Student: What is the target, and where does the binder sit on it?

Tutor: It is a BrnT family toxin from Spirochaetota, or possibly one domain of it. The binder, a nanobody, covers a helix near the target's C-terminus, while its CDR3 loop reaches across neighbouring strands to another helix. Nothing here is measured in a lab: every structure and every effect is a computed prediction.

Student: The target sequence is: MGRTIVSVDGCFEWDEEKAIANQKKHGIAFEKVLPVLLDPRKLEFHDAMHSDYEEWYITIGNASQRTVLLVIVCSTERDGRTRLISARLASRIEEGIYYGK

The starting nanobody is: EVQLVESGGRLVRTGGSLRLSCAASGRTDNNWLGGWFRQAPGKEREVVAAIRVSTGRTWHADFVKGRFTISRDNAKNTVYLQMNSLKPEDTAVYYCAADDVDEDGSTVKEYWGQGTQVTVSS

Predicted structure:
């Protein structure tokens, strides 16, 4: 377990070791997925499997300003901040949901 | 490993109804996402509906809204597509798909069934 990193605006946080692992596994830096959470077309799902103790959410949104890069961000709410858990590219089902609303 | 087996595709008349089933074998966590796609001859595969089986939350494509309903039976590890008011344009091979997502949501494995033919005659 690494130390907690807080975003420049103070609204987001993540575990440093998880961010390193996520970058290695998926090529996605947590800093670069913050636009997903501000995407006006984002879709957010409550994850019942993990919500017994914390409210876990899965968000589908566009991470890019110039093109389309659909990313799935898993997060929780903690003490007024959004804590990022993981980020990966959207699957074919998830992409279909984002566009087919 | 997960295997998906679709069933229920057949020939039906315009205006008829049909229920497709997708049984998942193999172990999945309750955090999987189920979906139905279809592919008509000469067209690209398109999403029809999806369901998050842990919550029951559903999504339907606009072209089927009000006519098709995706649902689940978690005890049977099965996802259904209820198809009403069928039109000849609904003729396609229908594919079941599933995303098996790990505990922290960081890994997804995508599975596809072999498809089931639905034919709607006039």
């Amino acid at each position: 377990m690494g130390r907690t990193i807080v975003s420049v605006d103070g609204c987001f946080e993540w575990d440093e070791e998880k961010a390193i692992a996520n970058q290695k596994k998926h090529g996605i830096a947590f800093e670069k997925v913050l636009p997903v959470l501000l995407d006006p077309r984002k879709l957010e799902f409550h994850d019942a499997m993990h919500s017994d103790y914390e409210e876990w959410y899965i968000t589908i949104g566009n991470a890019s300003q110039r093109t389309v890069l659909l990313v799935i961000v898993c997060s929780t709410e903690r003490d007024g901040r959004t804590r990022l858990i993981s980020a990966r590219l959207a699957s074919r089902i998830e992409e279909g949901i984002y566009y087919g609303k | 490993e997960v295997q998906l087996v679709e069933s229920g595709g057949r020939l039906v008349r315009t205006g008829g109804s049909l229920r497709l089933s997708c049984a998942a074998s193999g172990r999945t966590d309750n955090n999987w996402l189920g979906g139905w796609f279809r592919q008509a001859p000469g067209k690209e595969r398109e999403v029809v509906a999806a369901i998050r089986v842990s919550t029951g939350r559903t999504w339907h494509a606009d072209f089927v809204k009000g006519r098709f309903t995706i649902s689940r039976d978690n005890a049977k590890n099965t996802v259904y597509l209820q198809m009403n008011s069928l039109k000849p344009e609904d003729t396609a091979v229908y594919y079941c798909a599933a995303d098996d997502v790990d505990e922290d949501g960081s890994t997804v494995k995508e599975y596809w069934g072999q498809g089931t033919q639905v034919t709607v005659s006039s």

Numbering runs sequentially along each chain, with no antibody scheme, and each round alters the running best binder. Round one is Ser54Phe in CDR2, where the serine grazes target Met49. Is it likely to hurt the interaction?

Tutor: No, the predicted interaction stays about the same. Phe54 rests against Met49, but that extra contact seems to add little, so the start remains the running best.

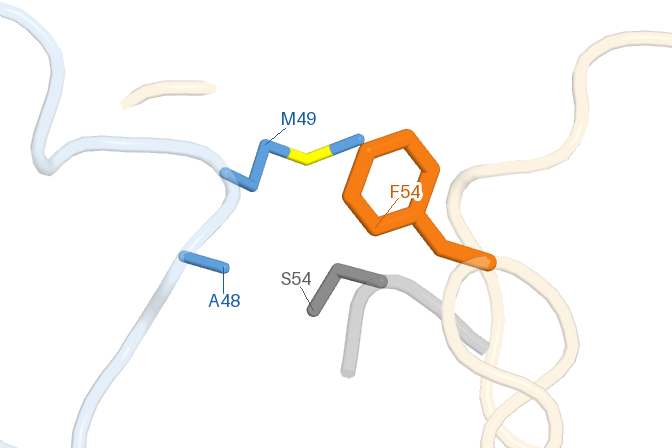
Ser54Phe beside target Ala48 and Met49, with the old side chain gray, the new one orange and target residues blue. These views use one predicted model apiece and draw its polar contacts as dashes; the description keeps to bonds found in a majority of the models.

Student: Round two pairs Asn30Gln and Gly35Arg in CDR1. Asn30 has no lasting target contact, and Gly35 brushes target Ile93. Would they hurt how the binder sticks?

Tutor: Yes, they're predicted to hurt badly and are dropped. The variant has no reliable placement. A long, charged arginine may fit poorly beside hydrophobic Ile93, though the two substitutions aren't separated.

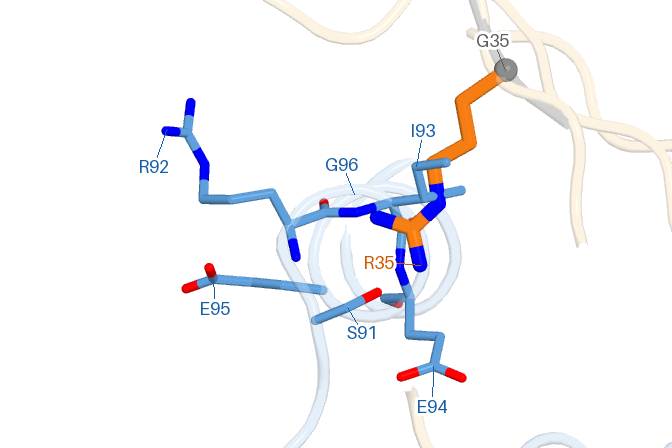
Gly35Arg, laid onto the earlier design's pose, with target residues Ser91 through Gly96.

Student: Round three brings Leu33Lys in CDR1 and Asp104Glu in CDR3. Leu33 lies against target Ile93 and Glu94, and Asp104 has a backbone hydrogen bond to target Ser86. Would the binder hold on more firmly?

Tutor: No, less firmly in the prediction, so neither stays. The pose is too uncertain to read, but replacing leucine with a charged residue could spoil the packing around Ile93.

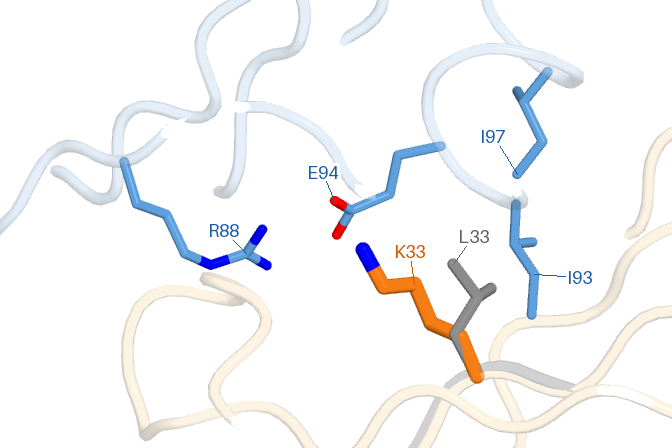
Leu33Lys, laid onto the earlier design's pose, with target Arg88, Ile93, Glu94 and Ile97.

Student: Round four is Gly105Tyr in CDR3, where glycine makes a backbone hydrogen bond to target Arg88. How does it change binding?

Tutor: It boosts predicted binding greatly and becomes the running best. Tyr105 keeps the backbone bond, packs against target Asp47, Ile58 and Cys74, and hydrogen-bonds to Asp47. The ring probably fills a partly hydrophobic space over the strands that glycine leaves empty.

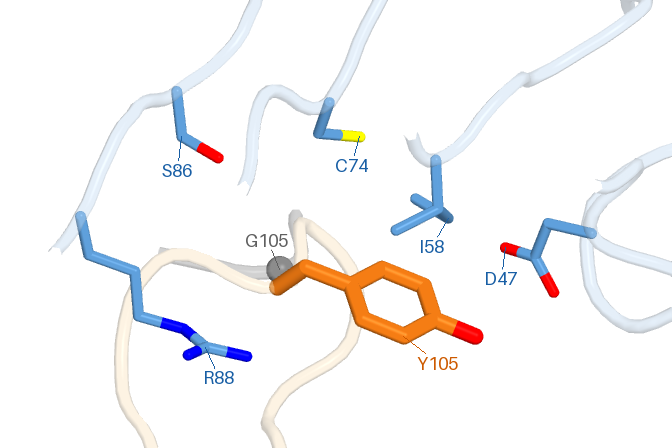
Gly105Tyr with target Asp47, Ile58, Cys74, Ser86 and Arg88.

Student: Round five combines Gly34Ile in CDR1 with Glu103Leu and Ser106Asn in CDR3. Gly34 skims target Ile93, while Glu103 and Ser106 have backbone hydrogen bonds to target His50 and His26, respectively. Is this variant going to bind worse?

Tutor: No, it's expected to bind about equally, and isn't kept. Ile34 still only skims Ile93. Leu103 loses the His50 bond, while Asn106 adds a hydrogen bond to His26 and contact with target Ser86. Gains and losses may cancel.

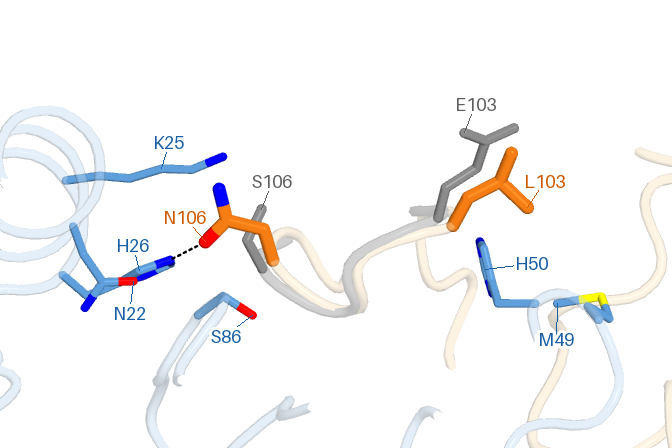
Ser106Asn and Glu103Leu with target Lys25, His26, Met49, His50 and Ser86.

Student: Round six is Val108Leu in CDR3, where valine leans on target Arg88. Would it tighten or loosen the grip?

Tutor: Neither, by the prediction, so valine stays. Leucine also reaches target Ser91, and binder Ser106 gains a hydrogen bond to target His26. A little extra bulk seems tolerated but unrewarded.

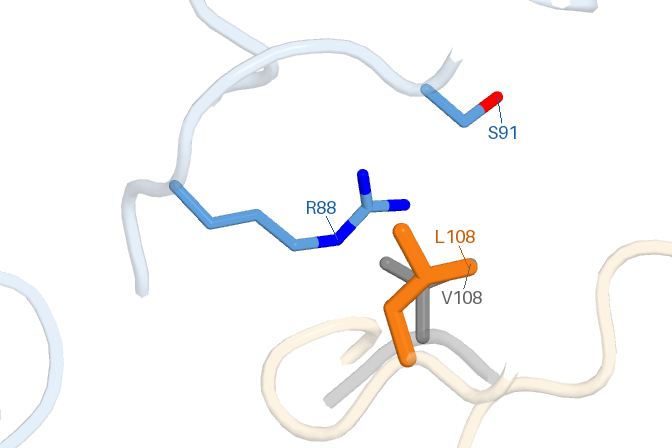
Val108Leu with target Arg88 and Ser91.

Student: Round seven makes Ala97Ile, Asp99Asn and Val108Trp in CDR3. Ala97 and Asp99 touch target Ile93, and Val108 touches target Arg88. Asp99 also hydrogen-bonds to target Ser91 and sits near the like charge of target Glu94. Are these likely to hurt?

Tutor: Yes, the predicted interaction suffers greatly, and none is kept. Ile97 and Asn99 preserve their packing and bonding, and Trp108 adds Ser91. However, binder Glu110 loses its contact with Ser91 and its hydrogen bond to the backbone of target Arg92. The tryptophan may crowd it out, though this round alone can't assign blame.

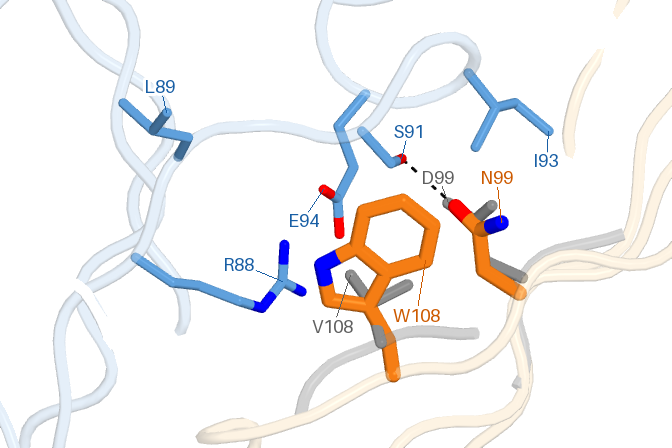
Asp99Asn and Val108Trp with target Arg88, Leu89, Ser91, Ile93 and Glu94.

Student: Round eight has Asp104Ser and Glu110His in CDR3. Asp104 now touches target Trp56 besides bonding to Ser86, and Glu110 has those contacts with target Ser91 and Arg92. Would the pair hurt how the binder sticks?

Tutor: Yes, it's predicted to hurt and is set aside. Ser104 keeps the backbone bond but loses Trp56, and His110 keeps Ser91 but loses the Arg92 bond. Either loss could be responsible.

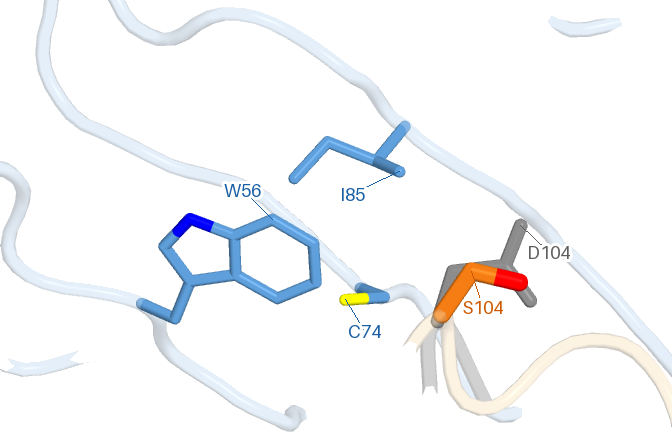
Asp104Ser with target Trp56, Cys74 and Ile85.

Student: Round nine uses Asp104Trp and Val108Trp, replacing the residues that meet target Trp56, Ser86 and Arg88. Would the binder hold on more firmly?

Tutor: No, far less firmly as modelled, and both are dropped. No dependable pose emerges. Two bulky rings may be more than this stretch of CDR3 can fit against the target.

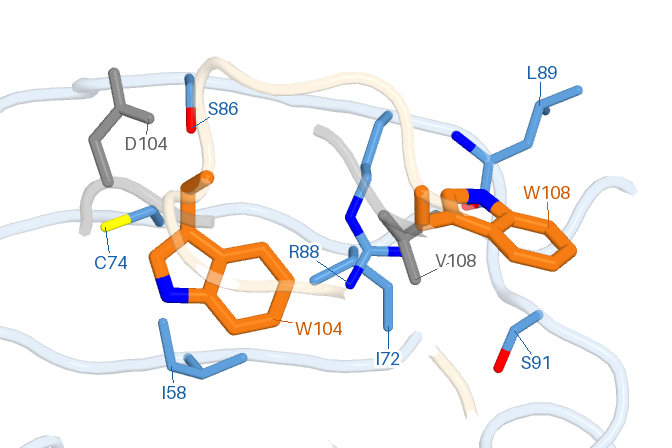
Asp104Trp and Val108Trp with target Ile58, Cys74, Ser86, Arg88 and Ser91.

Student: Round ten is Asn30Gly, Val53Ala and Ser106Asp. Asn30 in CDR1 and Val53 in CDR2 lack steady contacts, while Ser106 has its backbone bond to target His26. How does binding change?

Tutor: Predicted binding is left much as it is, and the running best stands. Asp106 adds a salt bridge to target Lys25, a hydrogen bond to His26 and packing against Lys25 and Ser86. The cost of taking water away from those charges may offset the gain.

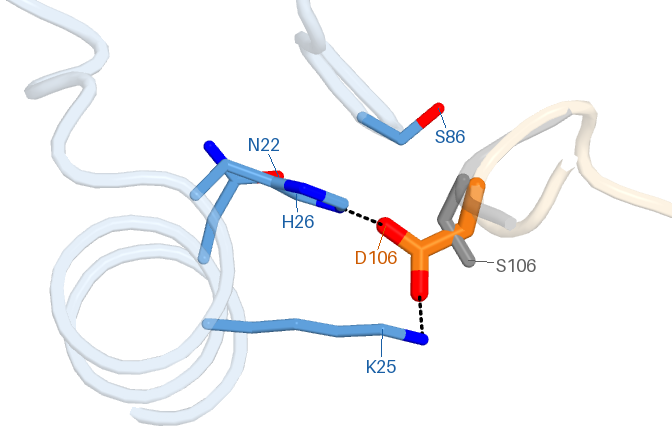
Ser106Asp with target Asn22, Lys25, His26 and Ser86.

Student: Round eleven is Asp104Val alone, at the position touching target Trp56 and Ser86. Is it going to bind worse?

Tutor: No, about equally in the prediction, and aspartate stays. Valine preserves both contacts and adds target Ile85, which suggests that this position doesn't need a negative charge.

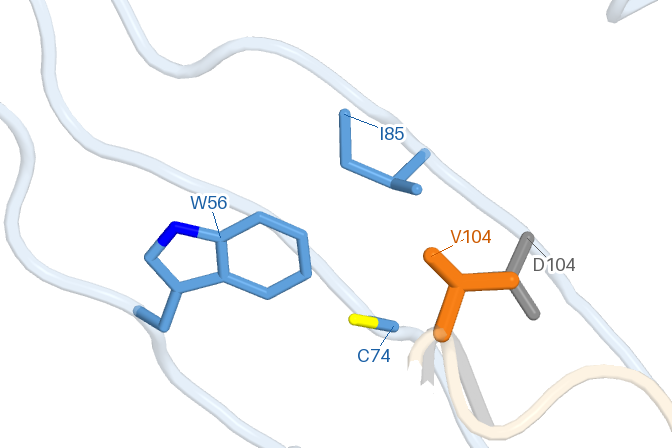
Asp104Val with target Trp56, Cys74 and Ile85.

Student: Round twelve, Glu103Lys, reverses the charge of the residue with a backbone bond to target His50. Would it tighten or loosen the grip?

Tutor: Neither is predicted, so it isn't carried forward. Lys103 only brushes target His50 and Trp56, so the lost bond apparently matters little.

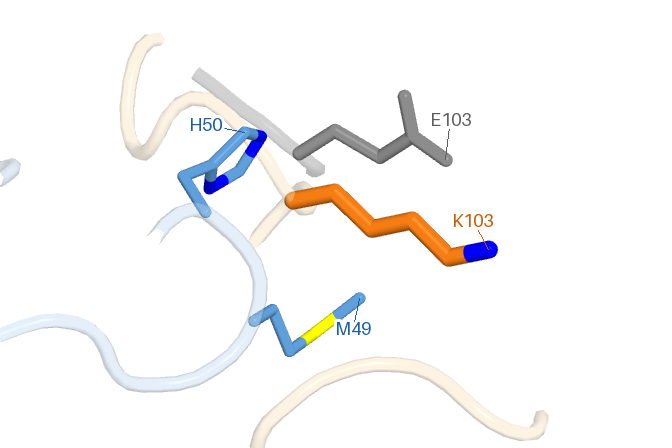
Glu103Lys with target Met49 and His50.

Student: Round thirteen changes each CDR, with Gly35Met, Trp59Ser and Val108Lys. Gly35 grazes target Ile93, Trp59 rests on target Ile97, and Val108 on target Arg88. Is that likely to hurt?

Tutor: Yes, the predicted harm is large, with no trustworthy pose, and all are discarded. Methionine might crowd the helix, serine removes an aromatic surface, and lysine brings a positive charge toward Arg88. Any of these could contribute.

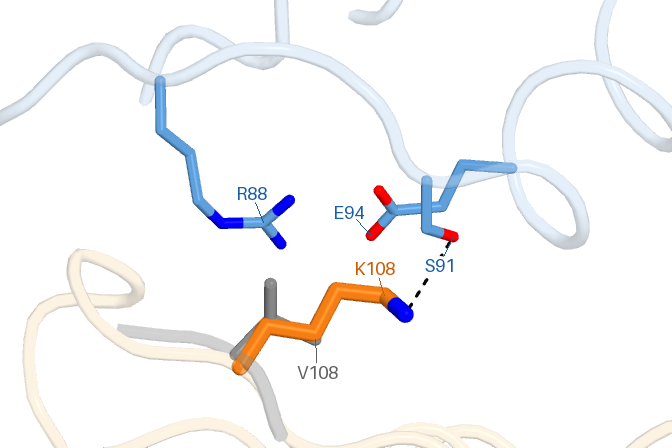
Val108Lys with target Arg88, Ser91 and Glu94.

Student: Round fourteen has Asp102Tyr, Ser106His and Val108Trp in CDR3. Asp102 has no stable contact, while Ser106 and Val108 meet target His26 and Arg88. Would these hurt how it sticks?

Tutor: Yes, they're predicted to hurt severely, and none stays. Tyr102 finds no partner and His106 keeps its backbone bond. Trp108 spreads along target Arg88 through Ser91, while binder Asp104 loses its bond to target Ser86 and binder Leu33 loses target Ile97. The added bulk may shift the binder's seating.

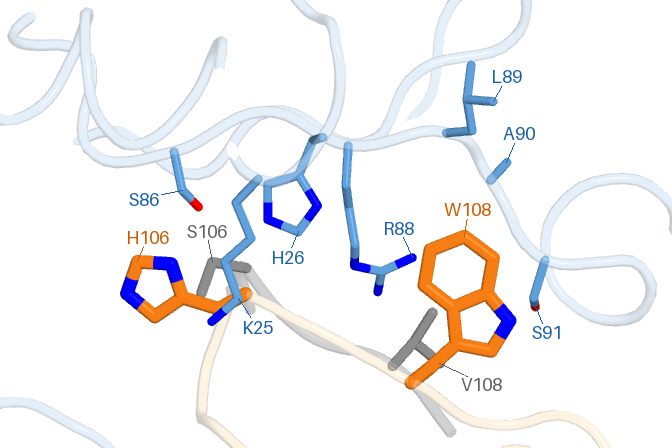
Val108Trp and Ser106His with target Lys25, His26, Ser86 and Arg88 through Ser91.

Student: Round fifteen isolates Val108Trp, beside target Arg88. Would the binder hold on more firmly?

Tutor: No, the computed hold is less firm, so valine remains. Trp108 touches target Arg88 and Ser91, but binder Glu110 again loses Ser91 and Arg92, and binder Thr107 trades its hydrogen bond to target Lys25 for simple packing. Tryptophan seems to disturb its neighbours, which probably explains part of the larger losses in the combinations containing it.

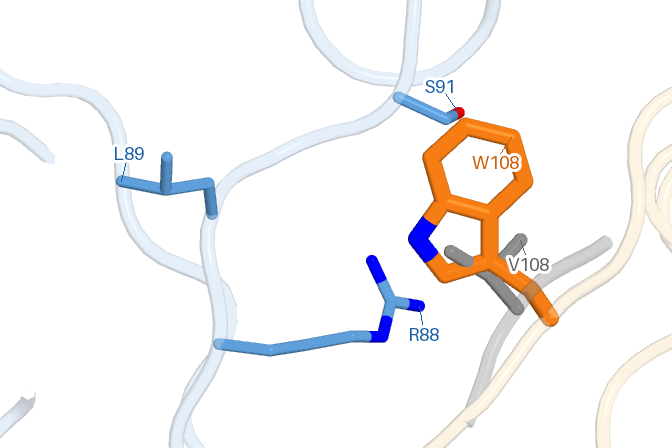
Val108Trp with target Arg88, Leu89 and Ser91.

Student: Round sixteen is Glu103Ala, shortening the residue bonded to target His50. How does that change binding?

Tutor: It leaves modelled binding essentially unchanged and isn't adopted. Alanine keeps the backbone bond, so the glutamate side chain looks dispensable.

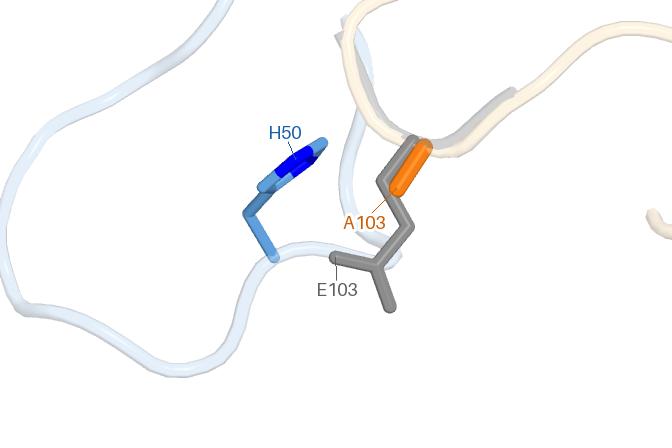
Glu103Ala with target His50.

Student: Round seventeen pairs Asn31Ile in CDR1 with Asp99Ile. Asn31 has no regular partner, while Asp99 bonds to target Ser91, touches Ile93 and lies near Glu94. Is this going to bind worse?

Tutor: No, it's expected to bind about equally, so the running best stands. Ile99 packs against Ile93 and Glu94, shedding both the charge repulsion and the Ser91 bond. Binder Trp32 gains target Phe45 and Ile58 and a hydrogen bond to Glu94, but binder Asp104 and Glu110 lose contacts. It looks like an even trade.

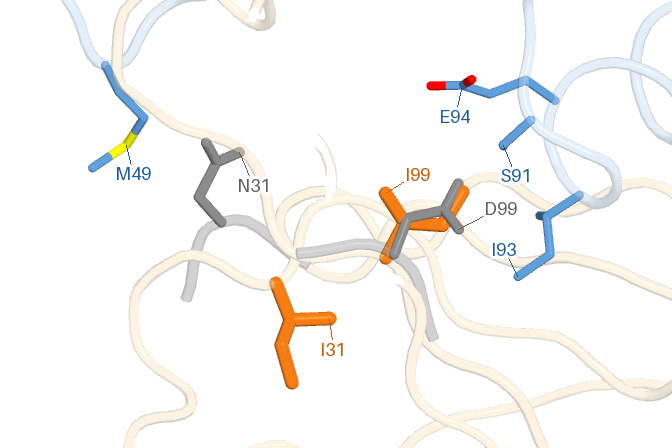
Asp99Ile and Asn31Ile with target Met49, Ser91, Ile93 and Glu94.

Student: Round eighteen combines Asn31Met, Ala98Gly and Tyr105Met. Asn31 has no steady contact, Ala98 in CDR3 skims target Ile93, and Tyr105 engages target Asp47, Ile58, Cys74 and Arg88. Would they tighten or loosen the grip?

Tutor: They're predicted to tighten it, making this the running best. Met105 loses Asp47 but keeps the rest, Met31 has no steady partner, and Gly98 still skims Ile93. Binder Glu110 loses its bond to target Arg92, while binder Trp32 gains target Phe45, Ile58 and a bond to Glu94. The loops may settle better, but those Trp32 contacts also appear in round seventeen without a net gain, and no single substitution can take the credit.

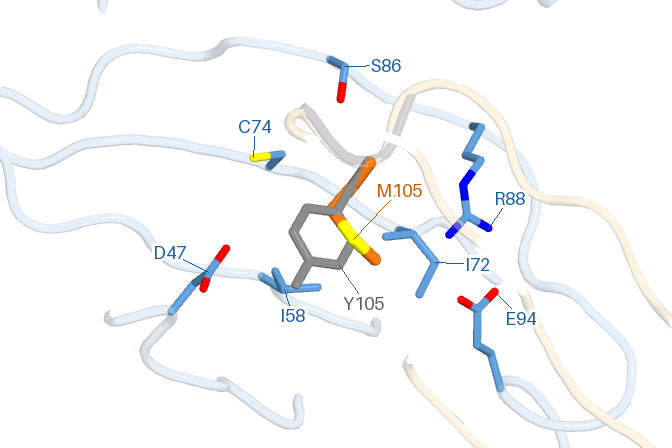
Tyr105Met with target Asp47, Ile58, Ile72, Cys74 and Arg88.

Student: Round nineteen is Gly34Met with Met105Tyr. Gly34 brushes target Ile93, and Met105 lies on target Ile58 and Cys74 with a backbone bond to Arg88. Is this variant going to bind worse?

Tutor: No, it's predicted to bind better and becomes the running best. Tyr105 makes the same contacts as methionine, Met34 only brushes Ile93, and binder Ala50 loses target Ile97. The contacts don't explain the improvement.

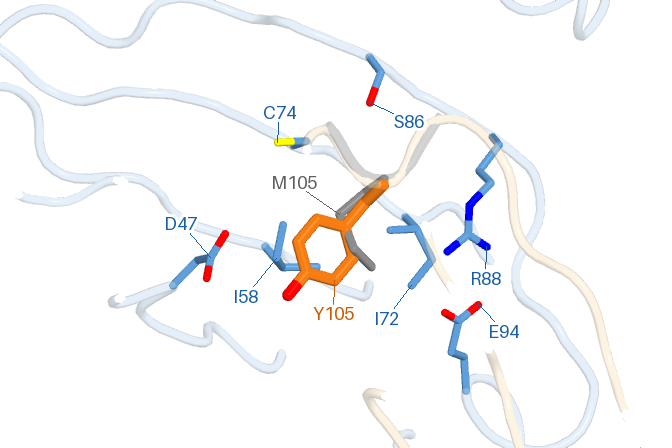
Met105Tyr with target Asp47, Ile58, Ile72, Cys74 and Arg88.

Student: Which design is best overall?

Tutor: That one, carrying Asn31Met, Gly34Met, Ala98Gly and Gly105Tyr. Its predicted binding is far better than the start's, and its interface is modelled with confidence. Its sequence is: EVQLVESGGRLVRTGGSLRLSCAASGRTDNMWLMGWFRQAPGKEREVVAAIRVSTGRTWHADFVKGRFTISRDNAKNTVYLQMNSLKPEDTAVYYCAGDDVDEDYSTVKEYWGQGTQVTVSS

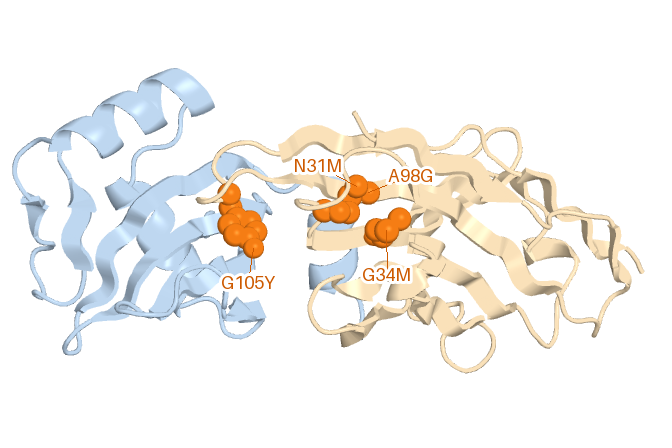
The whole final complex, with the target pale blue, the binder pale orange and side chains that differ from the start as orange spheres.

Student: So what does this target want from a binder?

Tutor: Most clearly, the predictions favor a large, mostly hydrophobic side chain at binder position 105, covering target Ile58 and Cys74. Tyrosine far outdoes glycine, and methionine appears compatible. Met31, Met34 and Gly98 help as a group, perhaps by shaping the loops.

The best model also covers the target helix from Arg92 to Ile97 with mostly nonpolar binder residues: Leu33, Phe37, Val47, Trp59, Ala97 and Trp112. Binder Trp32 bridges target Phe45, Ile58 and Glu94. Most of these are never varied, so their individual worth is uncertain.

Along CDR3, the predictions favor keeping the backbone bonds to target Ser86, Arg88 and His26, with aspartate or valine at 104, valine or leucine at 108, and probably glutamate at 110. Position 103 is permissive, and extra contacts at 54 or 106 bring no evident gain. They disfavor tryptophan at 108. On weaker evidence, from combinations only, they also argue against bulk at 35, lysine at 33 or 108, serine at 59, and glutamate, serine or tryptophan at 104.